# A minibinder against the DUF465 domain-containing protein of Grimontia celer

## The starting design and how it sat

The starting design was a 74-residue minibinder that rested its second and fifth helices against a mostly helical surface of its target, a DUF465 domain-containing protein from Grimontia celer.

Target sequence, possibly a single domain of the protein: MQGENHALMFEFPEYKEKIHDMKMADKAFCSLVDEYHHLDHRIRGLEMAKIPTDDENFRNMKVRRMQLKDEIYEQISK

Starting binder sequence: SIEERVRRVLEGVESRHLSRGIRLILEPGAPPEEAIDEIARKSGLSEEAKSILREAAASESTPKDFAYFLLRFL

Predicted structure:
Amino acid sequence: MQGENHALMFEFPEYKEKIHDMKMADKAFCSLVDEYHHLDHRIRGLEMAKIPTDDENFRNMKVRRMQLKDEIYEQISK
Amino acid sequence: SIEERVRRVLEGVESRHLSRGIRLILEPGAPPEEAIDEIARKSGLSEEAKSILREAAASESTPKDFAYFLLRFL
């Protein structure tokens, strides 16, 4: 529901095996997924701490998470 | 409130489709109606649900403010 985990397995369940395989085969892809995961974890921590929704740094983190998710999707959906 | 009504609409919207709509506004500068149409098309939203999103967009001063409003649900 709202505030749920945005882990890639939740976002792209149909790509679970492909994500696993690409992480093992491609160091750059692994780093991309790690950056996404770490950023998502930080965002969720800030949400639990009830940071104001209009905080500029918080907004920028969410925008970056969206960009990373799109880049990951582009690679896995080829 | 409009926020609560939007939250209900977005419960039926996958995060990736909401993200796509938000990015249409933020990156190429699309108007809110284009983002709403994209979200609705991908998620099969009713006309009532689309009307709620249009109402939320009309409540914001700029398309960018509407995108930031939607970002609160990601």

All structures and outcomes here were computed, and none was measured in an experiment.

The binder's Ser19, Ile22, Arg23, Leu71 and Leu74 gathered around target Met66. From helix 2, Arg16 and Arg23 formed salt bridges with target Glu14 and Asp70, respectively. From helix 5, Tyr68 lay against target Arg59, Leu71 against Arg59 and Lys62, and Arg72 against Thr53. Leu71 and the C-terminal Leu74 also had backbone hydrogen bonds with target Lys62.

Each trial mutated the template, meaning the best design up to that point. All mutations were in the binder.

## Helix 2, position 72 and the periphery

Trial 1, E27R, was predicted to destabilize the complex. Glu27 in helix 2 had only grazed target Gln67, and with arginine there the binder could not be placed reliably. So marginal a contact did not explain the result, and the starting design remained the template.

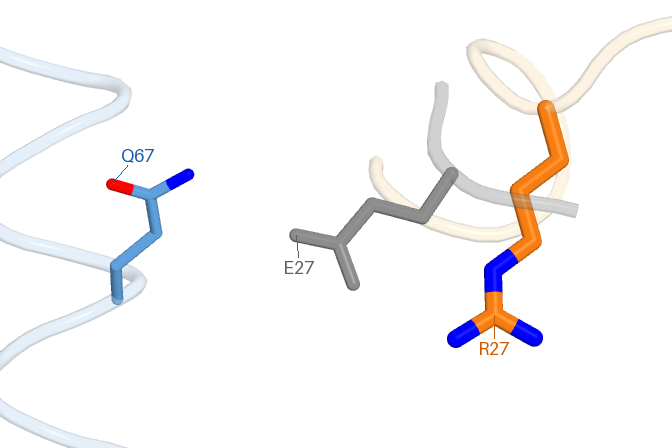
E27R beside target Gln67, with the old side chain in gray, the new one in orange and the target in blue. In every panel, a dashed line is a polar contact in that particular model; the description keeps to bonds found in a majority of the models.

Trial 2, R7Y/R72E, was predicted to bind more tightly. In helix 1, Arg7 had no lasting contact, whereas Tyr7 lay against target Met1. Glu72 still touched target Thr53 and now also leaned on Lys62 and formed a salt bridge with it, despite the like charge of target Glu47 nearby. Replacing a positive charge with a negative one beside a lysine plausibly helped, although the two mutations were not separated.

Elsewhere, binder Ser19 gained a hydrogen bond to target Asp70, and Arg23 left target Met66. Leu71 traded target Arg59 for Val63 and lost its backbone hydrogen bond with Lys62. Both mutations were carried forward.

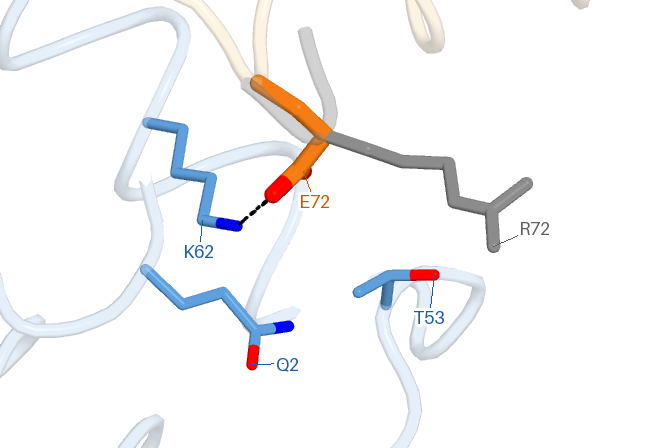
R72E with target Gln2, Thr53 and Lys62.

With R23K/P28E in trial 3, the modelled interaction got stronger. Lys23 preserved the salt bridge to target Asp70 but packed against Met66, where arginine had lain along Gln67 and Asp70. Lysine's flexible carbon chain may suit a methionine neighbor while its charged tip reaches the acid. Position 28 had no persistent target contact before or after, but removing a proline or adding a charge could also have mattered. This variant became the template.

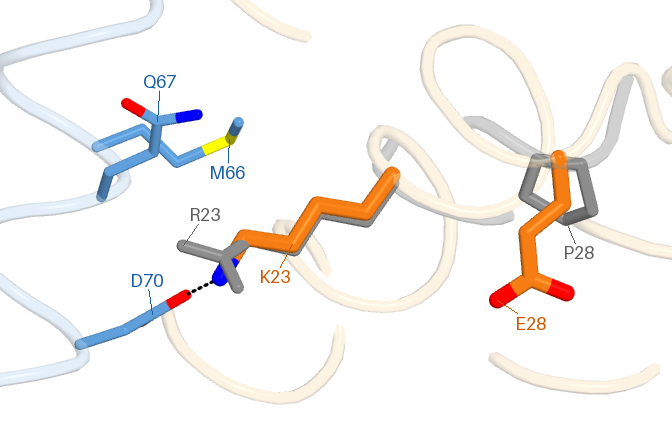
R23K and P28E with target Met66, Gln67 and Asp70.

A35V, in trial 4, was predicted to bind more weakly and was dropped. Neither residue at this helix 3 position engaged the target consistently, so the contacts offered no explanation. Valine's β-branched side chain generally suits a helix less well than alanine, which may have affected the binder's own fold.

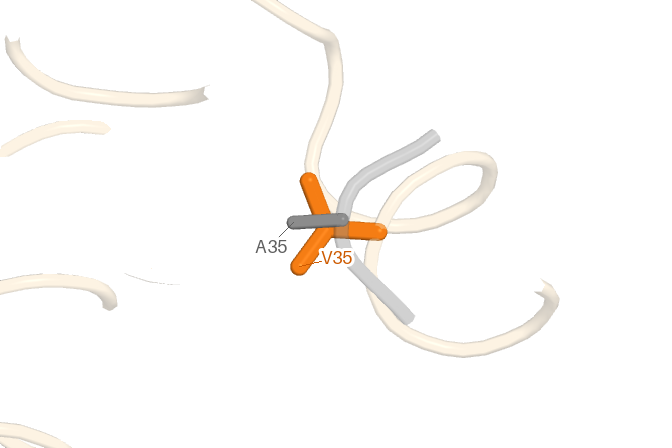
A35V, with no target residue near enough to be drawn.

Trial 5 combined K23H/E72R and was predicted to destabilize the complex greatly. His23 only brushed target Met66 and Asp70, while Arg72 returned to target Thr53 and made a backbone hydrogen bond with Gln2. The salt bridges to target Asp70 and Lys62 were both gone, a likely cost that could not be divided between the mutations.

The binder also shifted. Its Arg16 gave up packing and a hydrogen bond with target Tyr73, both present in the template, for a salt bridge with Glu14, and Ser19 lost its bond to target Asp70. New contacts from Glu27 to target Gln67 and from Leu71 to target Arg59 did not compensate, and the template was retained.

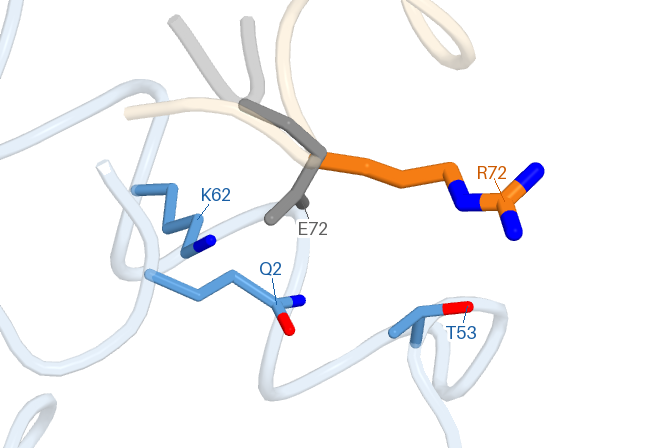
E72R with target Gln2, Thr53 and Lys62.

## Helix 5 against target Arg59 and Lys62

In trial 6, K23Y/Y68D made the modelled interaction much weaker. No dependable binding arrangement emerged, so any explanation rested on the template's contacts. Tyrosine could not reproduce the salt bridge from Lys23 to target Asp70. Aspartate offered a charge complementary to target Arg59, but lacked the broad ring that Tyr68 had laid against it. Either loss could have been responsible.

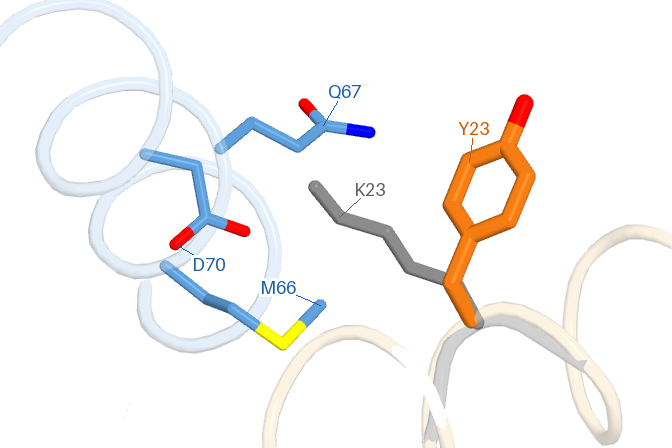
K23Y overlaid on the template's pose, with target Met66, Gln67 and Asp70.

Y68I/E72H, in trial 7, was predicted to bind far more weakly, and the binder's position became uncertain. The pair removed both the aromatic ring beside target Arg59 and the negative charge paired with target Lys62. Helix 5 may therefore have lost two supports at once.

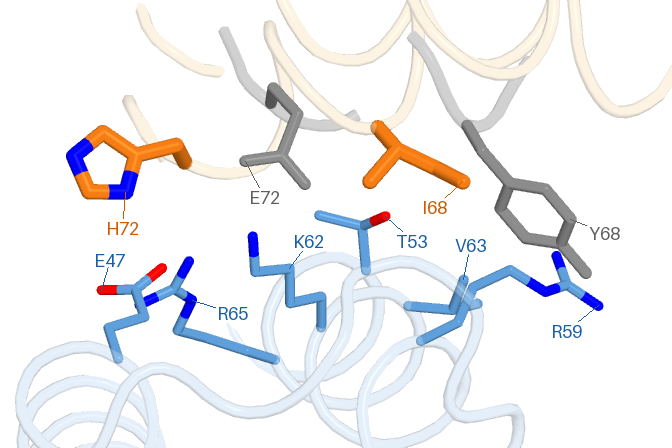
Y68I and E72H with target Glu47, Thr53, Arg59, Lys62, Val63 and Arg65.

Trial 8 introduced Y68R/L71D, which was predicted to destabilize the complex severely and gave no trustworthy placement. In the template, Leu71 nestled among target Lys62, Val63 and Met66, a largely nonpolar setting in which an aspartate would probably be costly to bury. Arg68, meanwhile, would have faced the like charge of target Arg59.

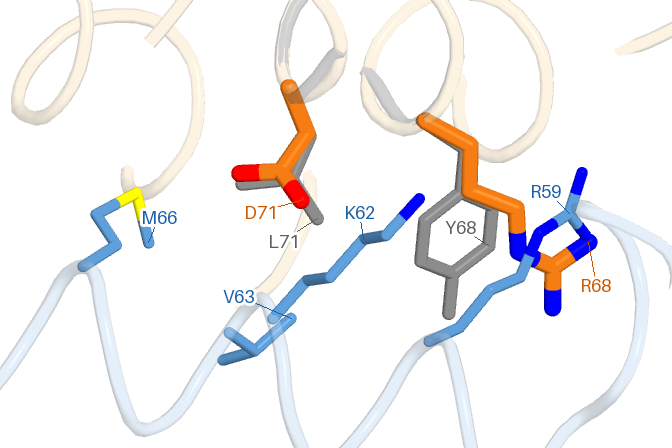
Y68R and L71D overlaid on the template's pose, with target Arg59, Lys62, Val63 and Met66.

The single mutation L71F, in trial 9, left the modelled interaction much weaker, with no clear binding mode. Phenylalanine is hydrophobic like leucine, so nonpolar character alone appeared insufficient. The space among target Lys62, Val63 and Met66 probably fitted leucine's shape and could not take a rigid, larger ring.

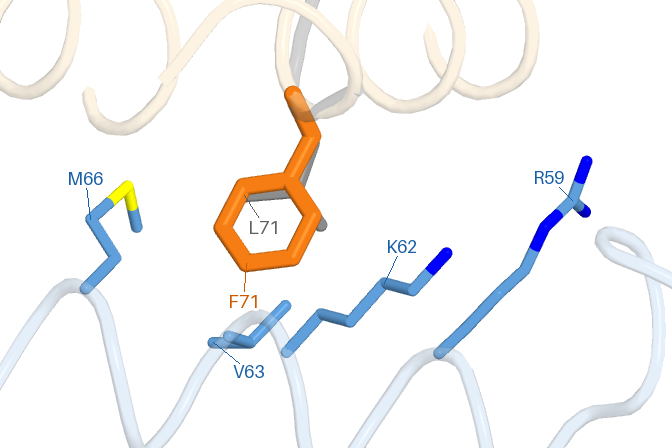
L71F overlaid on the template's pose, with target Arg59, Lys62, Val63 and Met66.

Trial 10, Y68L alone, was predicted to bind much more weakly, and its contacts could not be assigned with confidence. A tyrosine ring can lie along an arginine and attract its positive charge, which leucine cannot do in the same way. Losing that partnership with target Arg59 would also fit the earlier variants carrying aspartate, isoleucine or arginine at position 68.

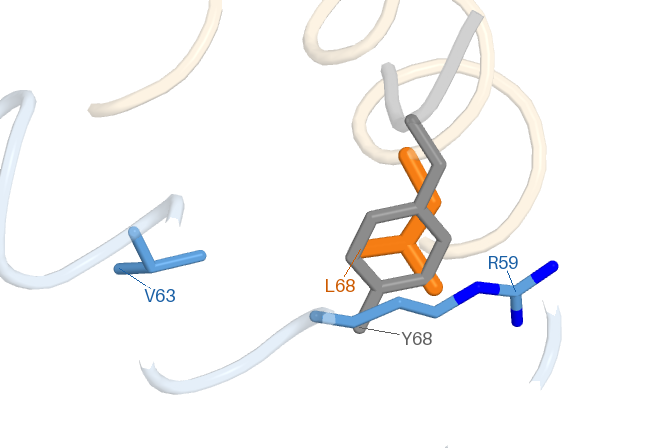
Y68L with target Arg59 and Val63.

E72H by itself, in trial 11, was predicted to destabilize the complex. His72 made only glancing contact with target Lys62, and a new backbone hydrogen bond between binder Leu74 and target Arg65 did not make up for the missing salt bridge. This supported a role for the negative charge at position 72. The setback was smaller than in trial 7, suggesting that Y68I had added to the damage there. The template was still the design from trial 3.

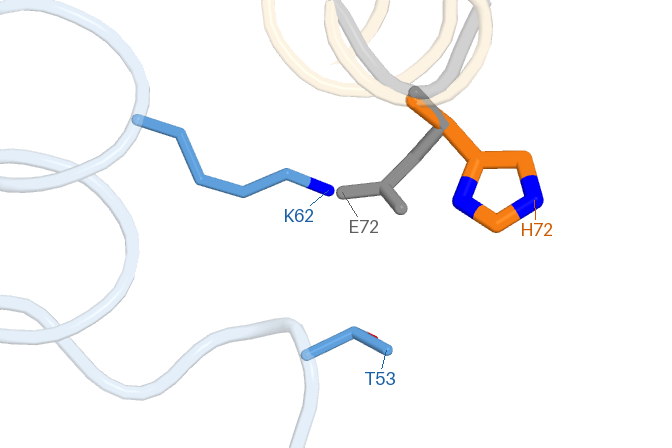
E72H with target Thr53 and Lys62.

## The C-terminus and the patch around target Met66

In trial 12, L74Y was predicted to bind more weakly. Like leucine, Tyr74 touched target Met66, and it added packing against Lys69 and a hydrogen bond to Asp70. The binder's Ser15 and Glu27 also gained hydrogen bonds, to target Lys69 and Gln67 respectively. These gains did not explain the outcome, and showed that a richer set of contacts need not improve a prediction.

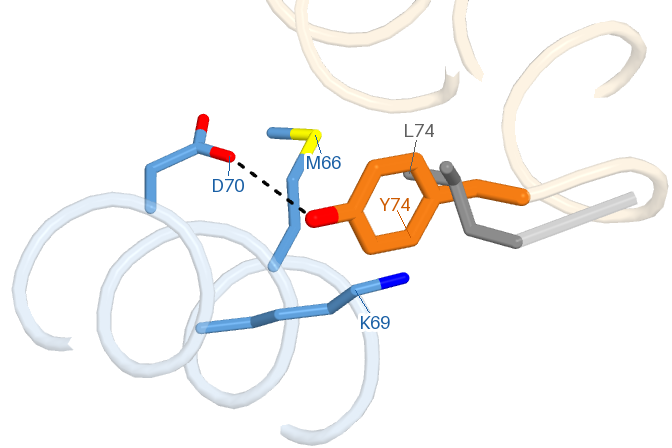
L74Y with target Met66, Lys69 and Asp70.

The modelled interaction for trial 13, R16T/L71M, got much weaker, and the binder found no reliable seat. Threonine was probably too short to replace the packing and hydrogen bond of Arg16 with target Tyr73. Methionine kept position 71 nonpolar but lacked leucine's branched shape. The trial could not show which mattered more.

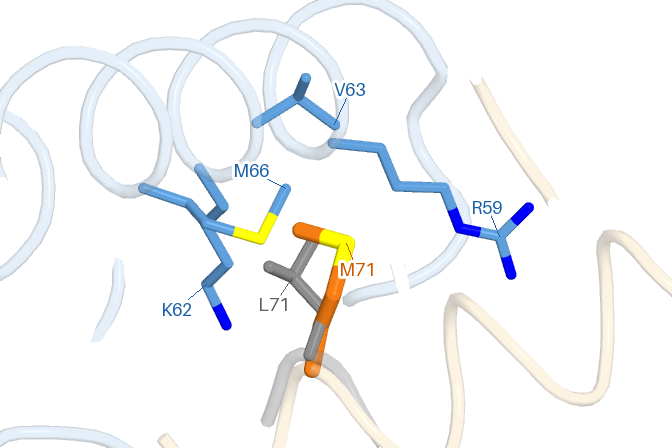
L71M with target Arg59, Lys62, Val63 and Met66.

Trial 14 paired L71M/L74F and was predicted to destabilize the complex sharply, leaving its geometry unresolved. Both leucines had rested on target Met66. The shared L71M might have explained this trial and the previous one, but it was never tested alone, and an aromatic residue at position 74 had already fared poorly.

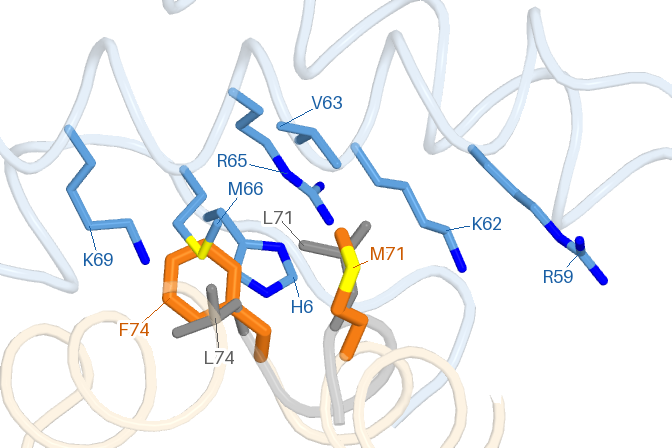
L71M and L74F with target His6, Arg59, Lys62, Val63, Arg65, Met66 and Lys69.

With L71R/E72Y in trial 15, the design was predicted to bind far more weakly and could not be positioned with any certainty. Arginine would have brought a positive charge into leucine's nonpolar niche, close to target Arg59 and Lys62. Tyrosine at the same time removed the acid that had paired with that lysine.

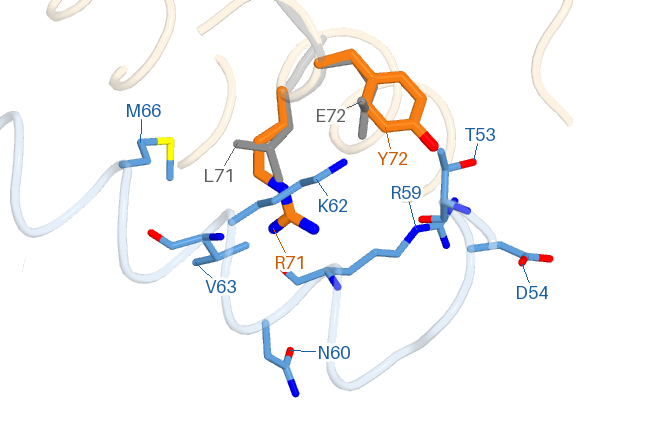
L71R and E72Y overlaid on the template's pose, with target Thr53, Asp54, Arg59, Asn60, Lys62, Val63 and Met66.

I22R/Y68M, in trial 16, made the modelled interaction far weaker and yielded no convincing arrangement. Ile22 had given target Met66 a compact hydrophobic partner, a role poorly suited to a long, charged arginine. Met68 lacked an aromatic face for target Arg59. Either mutation might have sufficed, and neither was kept.

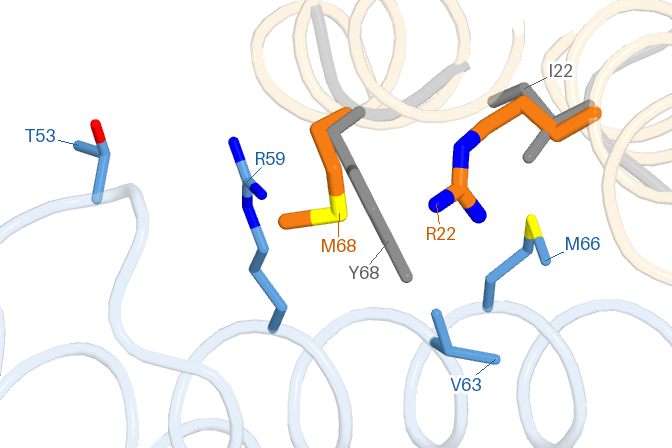
I22R and Y68M overlaid on the template's pose, with target Thr53, Arg59, Val63 and Met66.

Trial 17, L74N, was predicted to stabilize the complex. Asn74 stayed against target Met66 and gained backbone hydrogen bonds with target His6 and Lys69. Binder Ser15 also bonded to that lysine, though it had done so with L74Y too, so that bond alone was unlikely to be the reason. A compact polar residue may have let the chain end settle where its backbone could find partners. L74N joined the template.

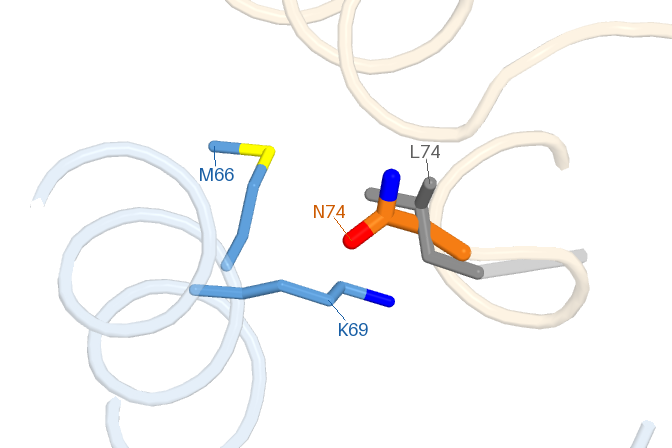
L74N with target Met66 and Lys69.

In trial 18, L71K/N74S was predicted to bind much more weakly, without a well-defined placement. Lysine put a charge where Leu71 had fitted among target Lys62, Val63 and Met66, and the outcome matched that of every other variant lacking this leucine. The shorter Ser74 might also have lost asparagine's contacts, but its share was unknown.

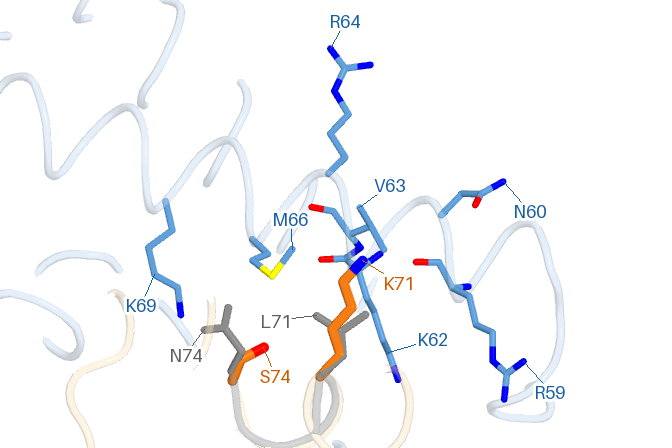
L71K and N74S overlaid on the template's pose, with target Arg59, Asn60, Lys62, Val63, Arg64, Met66 and Lys69.

## The whole interface

The best design came from trial 17 and carried R7Y/R23K/P28E/R72E/L74N. It was predicted to bind far more tightly than the starting design, and its interface was modelled with confidence.

Final binder sequence: SIEERVYRVLEGVESRHLSRGIKLILEEGAPPEEAIDEIARKSGLSEEAKSILREAAASESTPKDFAYFLLEFN

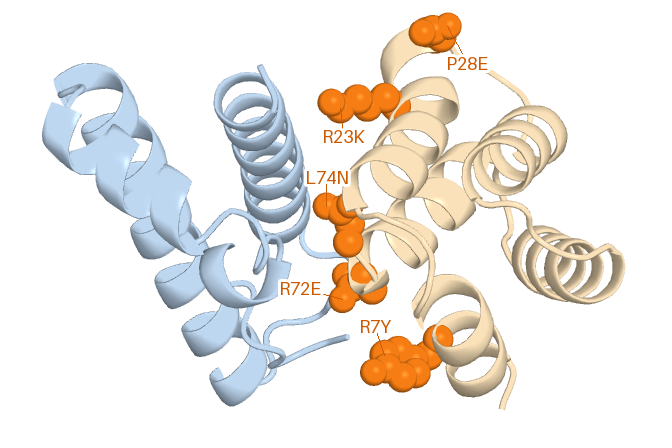
The final complex, with the target in pale blue, the binder in pale orange and the side chains that differ from the start as orange spheres.

The predictions favored a closely fitted center around target Met66, supplied by the binder's Ser19, Ile22, Lys23, Leu71 and Asn74. The clearest preferences were for leucine at position 71, against target Lys62, Val63 and Met66, and for tyrosine at position 68, against target Arg59. Every variant that replaced either was predicted to bind much more weakly, although only L71F and Y68L were tested alone.

Around that center, the predictions favored complementary charges: an acid at position 72 for target Lys62 and, less cleanly isolated, a lysine at position 23 for target Asp70. At position 74 they preferred compact, polar asparagine to leucine or tyrosine. The final model also joined binder Asp65 to target Arg59 by a salt bridge, hydrogen-bonded binder Ser15, Arg16 and Ser19 to target Lys69, Tyr73 and Asp70 respectively, and set binder Tyr7 and Phe73 against target Met1. None of those supporting positions was mutated singly.

The predictions argued against reshaping Leu71, removing the ring of Tyr68, giving up the salt bridges at positions 23 and 72, or ending the chain with an aromatic residue. Charges at positions 22 and 71 also looked unfavorable, though they appeared only in double mutations. Even away from the center, they favored keeping Glu27 over arginine and Ala35 over valine.